# Designing an antibody Fv against a Rhodococcus BON domain-containing protein

The target, a BON domain-containing protein from Rhodococcus: MRGVVGVSVTVDADHVEDIDVVGVALAEEGMRIDAVHRTIGIISGSVPASRLAALEAVPGVLAVELEQNVDIRRSGPEPW

The starting antibody Fv: VH: QVQLVQSGAEVKKPGSSVKVSCKASGYTSSYDSINWVRQAPGQGLEWMGWIIPDNGDIYYNPKFKGRVTITADKSTSTAYMELSSLRSEDTAVYYCARLDIFTGMDYWGQGTTVTVSS VL: DIVMTQSPDSLAVSLGERATINCRSSQSLLSSLGISLLEWYQQKPGQPPKLLIYKASSRFSGVPDRFSGSGSGTDFTLTISSLQAEDVAVYYCFHRTLSKNTFGGGTKVEIK

Co-folded model of the target and the binder:
């Protein structure tokens, strides 16, 4: 029930140049970051559903949208 | 664990180009960048640019304007830095480093010595 | 462009004594989120640099607790509380704010 949900976070235009900092702040709120799309200002990943409101409160976040698929990152010896 | 292994030392003439490779092994995230940093003899560290291999995003230090090209080949997990129009002041050790967005440049290659002499 | 100025250029400290290295940025590195992407690197002769401190004050994995980072905004400090022989190295600050990555000029630490 306390499922991890996929999310797409839109970073507002005033913070796109600071997007790595926004990514760090999102991770501190419990988001696992899967991708940072610096040019278009989107950070995608997953978070416990109970933490969605916390992500929306991060400065620089314009929107948090649900993605229905959780992206499970492989661990192990394979590089990018 | 992540390892970065660089190509071997090069001796080049002024006006030529050098292409240094950096092969990554071990796990890394899609948003991590590979950074290139050089160090001339007796001098400090100088950041040259980065690439995010997963999507090809690139950023160059303007000081190298038009002379540096950074690329990546995802199929071989190898990043490349090419410096053109070499001058004697480009003599340096060239490093690649994996930058973890949350911590920093936590894994470094062993360095590649490039000597530019006439 | 953000300029990172380190001081002193070199520092001689007796074994077991405190070493203090300063780094000043030409612009504030403090984001509106209260985070400074400021790092400290150690480089020993003939070796690549090693990450010591990230986010101004967080110690990287495996780094001895005698290393600490502090500061905010434009002024940052790396402190080695009790200098050991293996701490002889050049130390660099580095920032990656707004993708404007820059190293400081370095501070050489020696045994007095």
């Amino acid at each position: 029930m306390r499922g991890v949900v996929g999310v797409s976070v839109t970073v507002d235009a005033d913070h796109v140049e600071d997007i790595d900092v926004v990514g760090v702040a999102l991770a501190e709120e419990g988001m696992r970051i899967d991708a940072v799309h610096r040019t278009i200002g989107i950070i995608s990943g997953s978070v416990p559903a109970s933490r969605l409101a916390a992500l929306e409160a991060v400065p620089g976040v314009l929107a948090v949208e649900l993605e229905q698929n959780v992206d499970i990152r492989r661990s192990g010896p394979e590089p990018w | 664990q992540v390892q970065l292994v660089q190509s071997g030392a090069e001796v080049k003439k002024p006006g030529s180009s050098v292409k240094v490779s950096c092969k990554a092994s071990g796990y890394t995230s899609s948003y991590d960048s590979i950074n290139w940093v050089r160090q001339a003899p007796g001098q400090g560290l100088e950041w040259m640019g980065w690439i995010i291999p997963d999507n090809g995003d690139i950023y160059y230090n303007p000081k190298f304007k038009g002379r540096v090209t950074i690329t990546a080949d995802k199929s071989t997990s190898t990043a490349y830095m090419e410096l053109s129009s070499l001058r004697s002041e480009d003599t340096a050790v060239y490093y690649c480093a994996r930058l973890d967005i949350f911590t920093g440049m936590d894994y470094w290659g062993q360095g590649t010595t490039v000597t530019v002499s006439s | 462009d953000i300029v990172m100025t380190q001081s002193p250029d070199s520092l001689a400290v007796s074994l077991g004594e405190r070493a203090t290295i300063n780094c000043r940025s030409s612009q504030s590195l403090l984001s509106s989120l209260g985070i400074s992407l400021l790092e400290w690197y150690q480089q020993k002769p003939g070796q690549p640099p090693k990450l010591l401190i990230y986010k101004a004050s967080s110690r990287f994995s495996g780094v001895p607790d005698r290393f600490s980072g502090s500061g905010s905004g434009t002024d940052f400090t790396l402190t080695i509380s009790s200098l050991q022989a293996e701490d002889v190295a050049v130390y660099y600050c580095f920032h990656r704010t707004l993708s404007k990555n820059t190293f400081g000029g370095g501070t050489k630490v020696e045994i007095k």

All structures and effects on binding described here come from calculation, not from experiment.

## CDR-H3 and CDR-L3

H:I101F + L:L98N leaves predicted affinity about level, so the start remains the best design so far. (H: and L: mark the binder's heavy and light chains, each numbered sequentially; residues without a prefix are the target's.) H:I101 rests against D20, whereas the larger phenylalanine reaches G23, V24 and I33, and its neighbor H:F102 loses I33. L:N98 trades packing against E17 and D18 for a backbone hydrogen bond to D20. Gains and losses seem to cancel.

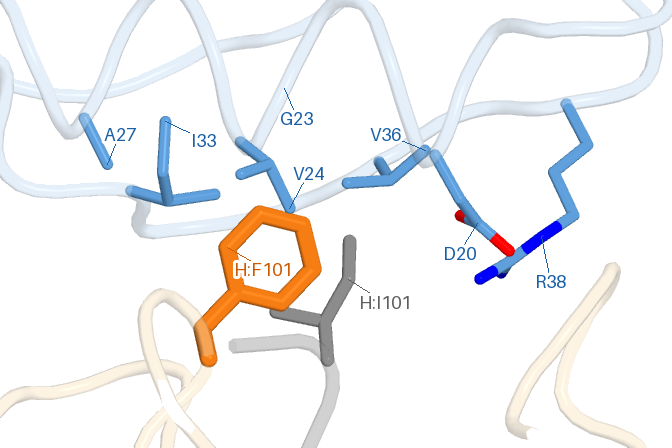
H:I101F near D20, G23, V24 and I33, with the old side chain gray, the new one orange and target residues blue. Throughout, dashed lines are the polar contacts of just the one model drawn; the discussion ignores those that don't recur across predictions.

## The heavy-chain loops and the target's tail

H:G26E + H:D57H is disfavored by the calculation. H:G26 grazes E78 and P79 in the C-terminal tail, but glutamate makes no steady contact, and H:A24, H:I34 and H:P53 lose W80. Histidine at H:57 only brushes T39, and removing an acid beside the positive R38 may be costly.

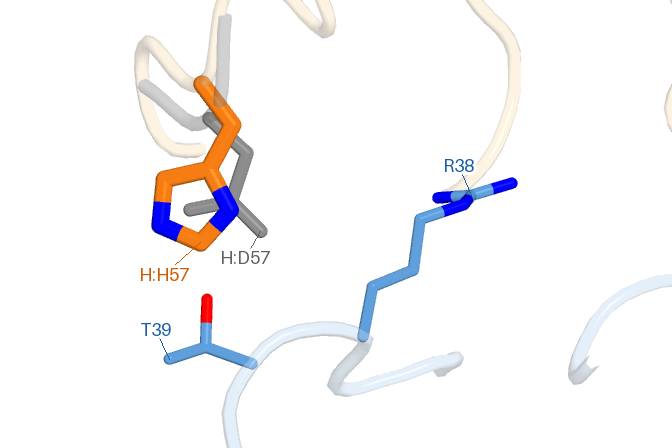
H:D57H beside R38 and T39.

H:P53L + H:D57S gives a predicted loss. The pose shifts, neither new residue holds the target, and contacts with W80 disappear. Losing the loop-stiffening proline or the acid near R38 could be responsible.

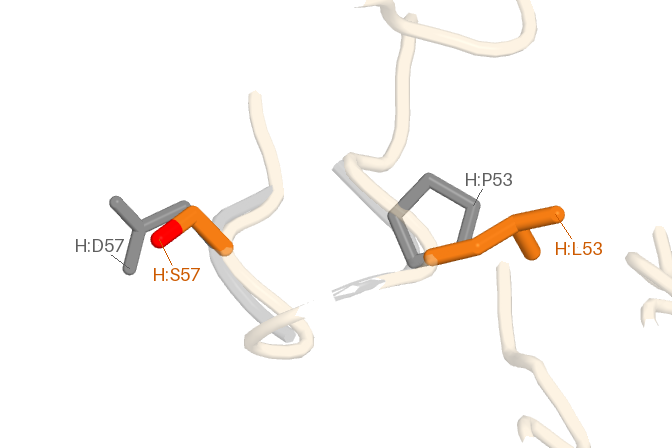
H:D57S and H:P53L, with the old binder laid onto the new pose and no target residue close enough to draw.

## Around the target's helix and strand

For H:I101E + L:K55D, predicted affinity is far lower. The model cannot place this mutant reliably, so only the old contacts offer clues: H:I101 touches D20, and L:K55 forms a salt bridge with E28. Both edits bring negative charge to an acidic helix, making repulsion a likely cause.

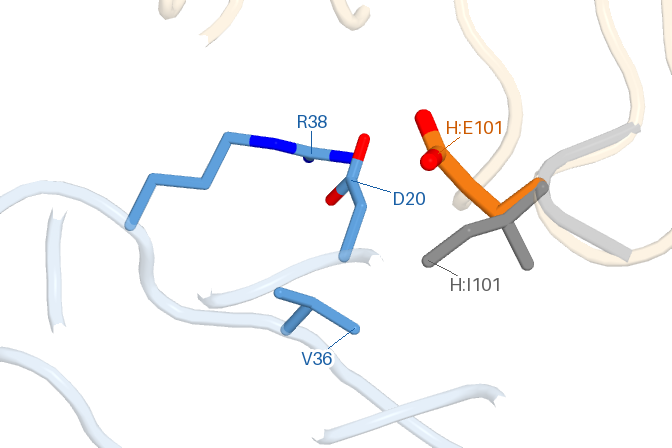
H:I101E near D20, V36 and R38, with the mutant laid onto the earlier pose.

The calculation disfavors H:Y31D + L:L98N. The tyrosine ring covers I33, D34 and V36 on the target's strand. Aspartate keeps I33, reaches A35 and makes a main-chain hydrogen bond with D34, but gives up V36, while L:N98 only grazes E17. A small acid is probably a poor substitute for a ring on this partly hydrophobic surface.

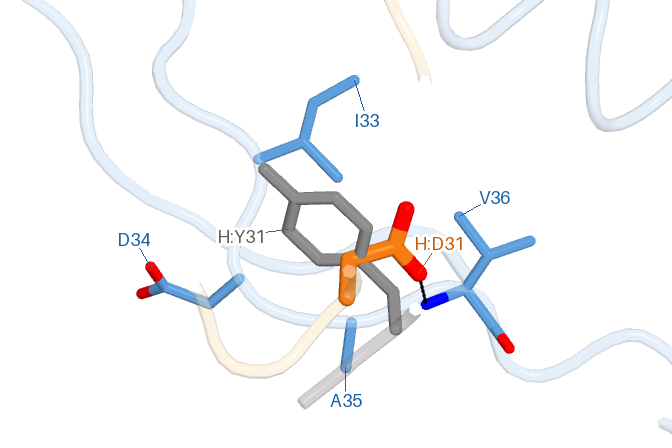
H:Y31D against I33, D34, A35 and V36.

A large predicted loss follows L:S32L + L:I35V. Again no dependable pose emerges. Leucine cannot make the serine's hydrogen bond to H15, and valine offers less surface than the isoleucine that covers V21, V24 and A25. Either change could loosen CDR-L1.

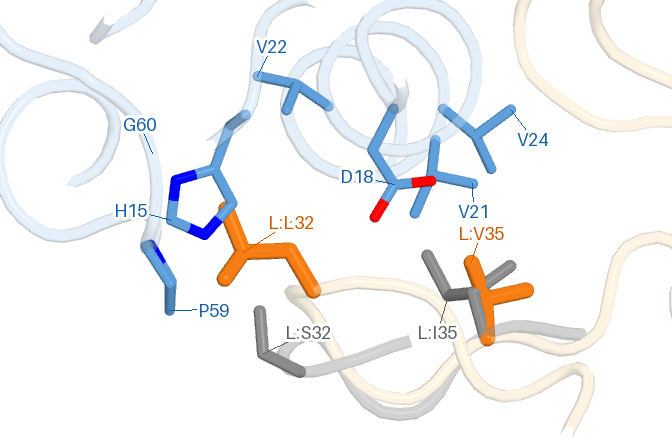
L:I35V and L:S32L near H15, V21 and V24, with the mutant laid onto the earlier pose.

## CDR-H1 and CDR-L1

H:G26M + H:P53Y makes no appreciable difference to predicted binding and is set aside. Neither new side chain has a steady contact, and H:53, H:A24, H:I34 and H:S77 all let go of W80. This suggests that the tail contributes little, and that losing W80 does not by itself explain the earlier setbacks.

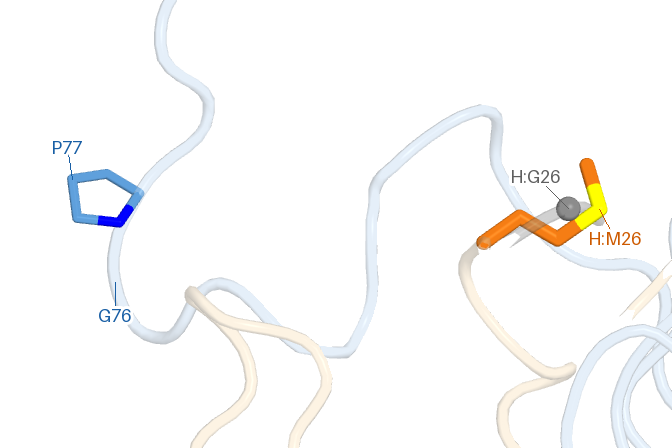
H:G26M near G76 and P77.

With H:S29L + L:L37F, predicted affinity is lower. H:29 has no steady target contact before or after, while phenylalanine at L:37 keeps D20 and V21 and adds V24. The contacts do not explain the loss.

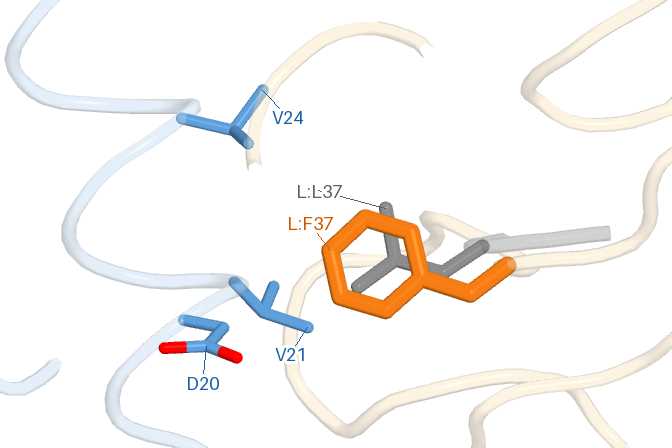
L:L37F against D20, V21 and V24.

The calculation is indifferent to H:G26N + H:Y27H, so the start still stands. H:Y27's contact with R74 goes, neither new residue engages the target, and a salt bridge appears elsewhere, between L:R96 and D20. The tail again looks dispensable, though the new bridge could mask a cost.

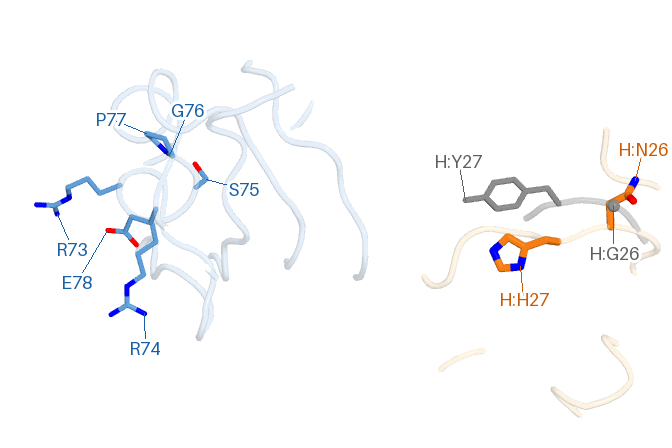
H:Y27H and H:G26N beside the target's R73 to E78.

## The loop before the helix

L:S32D + L:L98K brings a predicted gain and becomes the best design so far. Aspartate retains the hydrogen bond to H15 and also packs against that residue. Lysine stays against E17 and bonds to D18 through its backbone. The L:R96 salt bridge to D20 appears here too, while L:S31 loses V21. A positive side chain plausibly suits this acidic loop better than leucine, but the two edits cannot be credited separately.

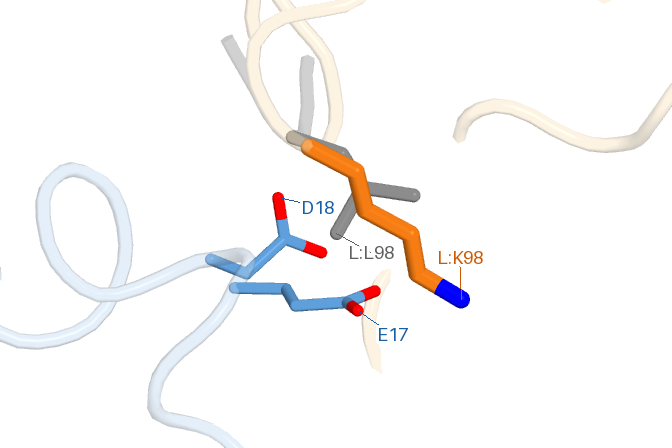
L:L98K beside E17 and D18.

## The strand and the R38 loop

H:S30L + L:I35T is disfavored relative to this new design. Leucine cannot keep H:S30's hydrogen bond to the D34 backbone and merely skims D34 and R73. The smaller, polar threonine hardly reaches V21, where L:I35 covers three hydrophobic helix residues. L:S31 regains V21, apparently without making up the difference.

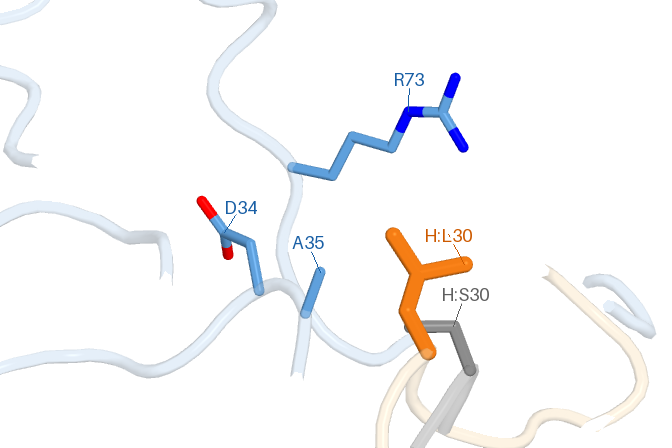
H:S30L near D34, A35 and R73.

Predicted affinity also falls with H:S30K + H:W50M. The binder adopts a different pose, without the serine's bond to D34 or the tryptophan's contact with R38. Aromatic rings pair well with arginine, so either loss could matter.

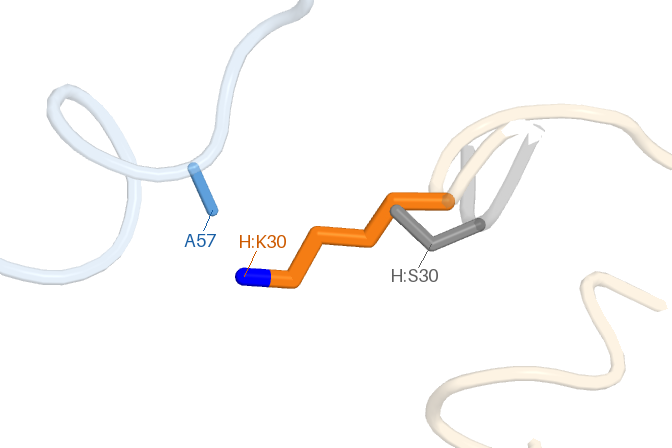
H:S30K near the target's A57, with the old binder laid onto the new pose.

H:T28I + H:D57E is favored by the calculation, and both edits are carried forward. H:D57 only grazes R38 and T39. Glutamate, one carbon longer, lies against H37 and R38 and hydrogen-bonds to the backbone of R38 and T39 and to the T39 side chain. H:I28 turns a glancing tail contact into packing against W80. The glutamate's network is the likelier source of the gain, although it is not tested alone.

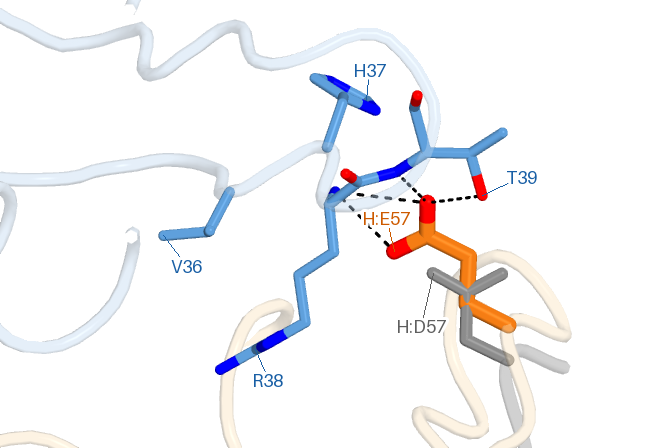
H:D57E beside V36, H37, R38 and T39.

H:E57K + H:I101V produces a large predicted loss. Lysine makes none of the glutamate's contacts and brings like charge toward R38. Valine still touches D20, but L:L37 and L:R96 both lose their hold on that residue. The damage may therefore come from both sites.

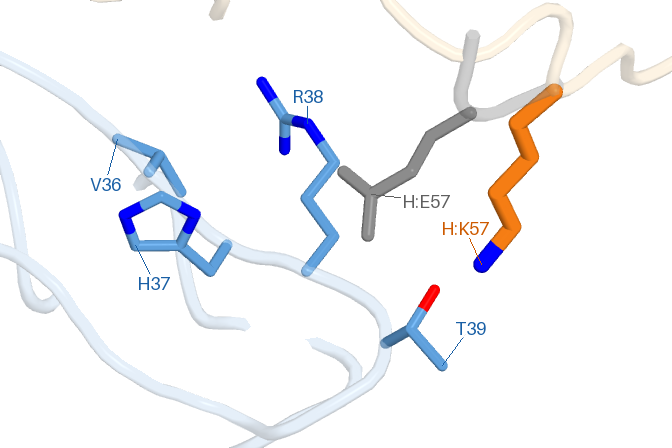
H:E57K near H37, R38 and T39.

Predicted affinity is higher with H:S33T + H:I52Q, which becomes the best design so far. H:I52 simply leans on R38, whereas glutamine hydrogen-bonds to both R38 and the V36 backbone. H:T33 makes light contact with R38, where the serine had no steady partner. H:E57 also settles against T39, and L:S99 gains a main-chain bond with E17. An amide can both donate and accept hydrogen bonds, which probably suits this polar spot.

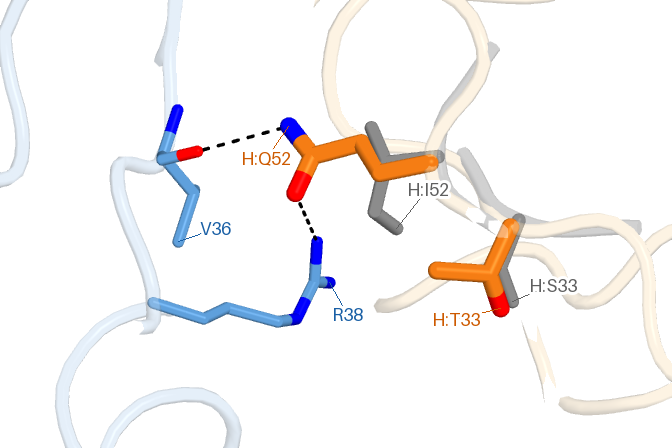
H:I52Q and H:S33T beside V36 and R38.

## The helix and its flanking loops

The calculation strongly disfavors H:I101D + L:T97R. Each new residue forms a salt bridge, H:D101 with R38 and L:R97 with D18, which the threonine only grazed. However, H:D101 also sits close to the like-charged D20, and the L:R96–D20 and L:S99–E17 links vanish. As with H:I101E, an acid beside D20 is the suspect, and new salt bridges need not mean a better interface.

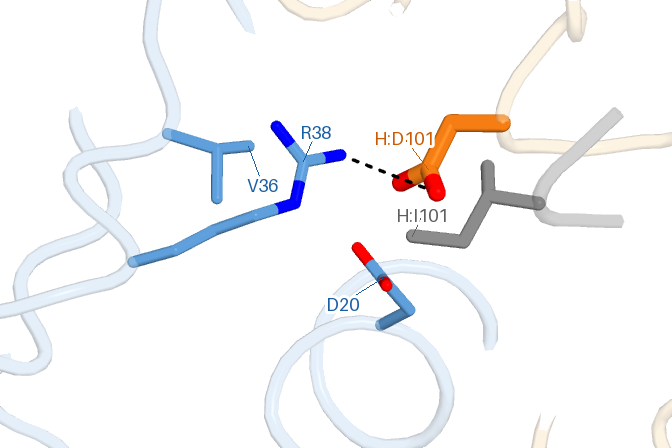
H:I101D near D20, V36 and R38.

H:E57D + L:L37G results in a predicted loss. The shorter acid keeps the hydrogen bonds to R38 and T39 but loses the packing along H37 to T39. Glycine has no side chain to replace leucine against D20 and V21. Lost packing at either site could account for the result.

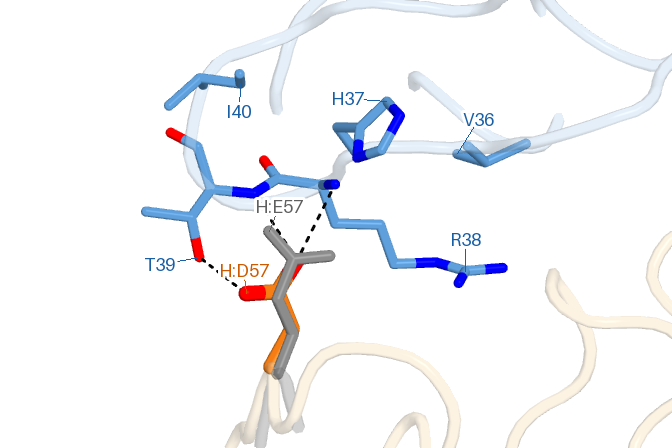
H:E57D beside H37, R38 and T39.

For H:F102S + L:D32T, predicted affinity drops sharply. The phenylalanine spans V24, A27 and I33, joining helix to strand, while serine scarcely reaches V24. Threonine at L:32 keeps the hydrogen bond to H15 and loses only the packing there, so the uncovered hydrophobic patch is probably the greater cost.

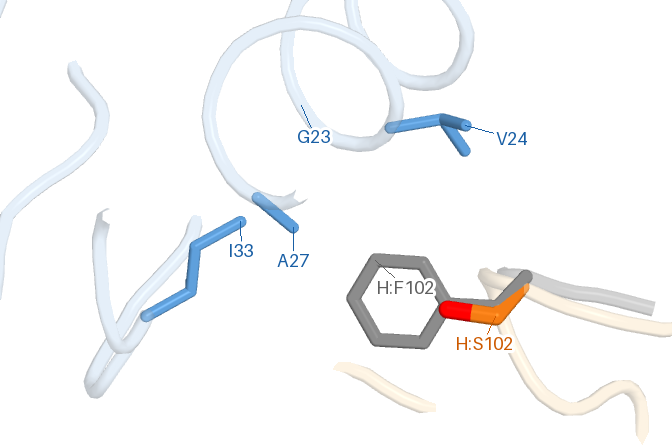
H:F102S near G23, V24, A27 and I33.

## What this target wants from a binder

The best design overall carries H:T28I + H:S33T + H:I52Q + H:D57E + L:S32D + L:L98K. Its predicted affinity is far higher than the start's, and its interface is modelled with confidence.

The final sequence: VH: QVQLVQSGAEVKKPGSSVKVSCKASGYISSYDTINWVRQAPGQGLEWMGWIQPDNGEIYYNPKFKGRVTITADKSTSTAYMELSSLRSEDTAVYYCARLDIFTGMDYWGQGTTVTVSS VL: DIVMTQSPDSLAVSLGERATINCRSSQSLLSDLGISLLEWYQQKPGQPPKLLIYKASSRFSGVPDRFSGSGSGTDFTLTISSLQAEDVAVYYCFHRTKSKNTFGGGTKVEIK

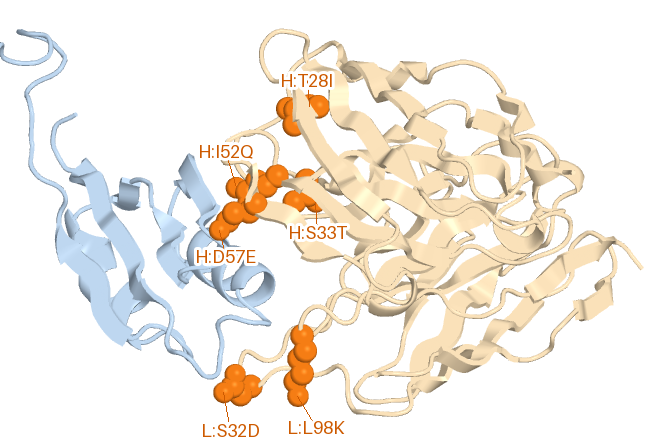
The whole final complex, with the target pale blue, the binder pale orange and side chains that differ from the start as orange spheres.

Because the edits come in pairs, preferences at single positions are inferences. The predictions favor hydrophobic cover for the helix: H:F102 over V24, A27 and I33, L:L33 and L:I35 around V21 and A25, and leucine at L:37. The acidic residues are best met by positive ones, with L:K55 at E28, L:R96 at D20 and L:K98 beside E17 and D18. At H15, they favor a hydrogen-bonding partner such as L:D32.

Along the strand and the R38 loop, the predictions favor rings at H:Y31 and H:W50, together with polar side chains that reach the target's backbone: H:S30, H:Q52, H:N55 and H:E57.

They argue against acids at H:101 or L:55, a positive charge at H:57, leucine or lysine at H:30, and smaller side chains at H:102, L:35 or L:37. Contacts with the target's tail appear to matter much less than those with the helix, the strand and their adjoining loops.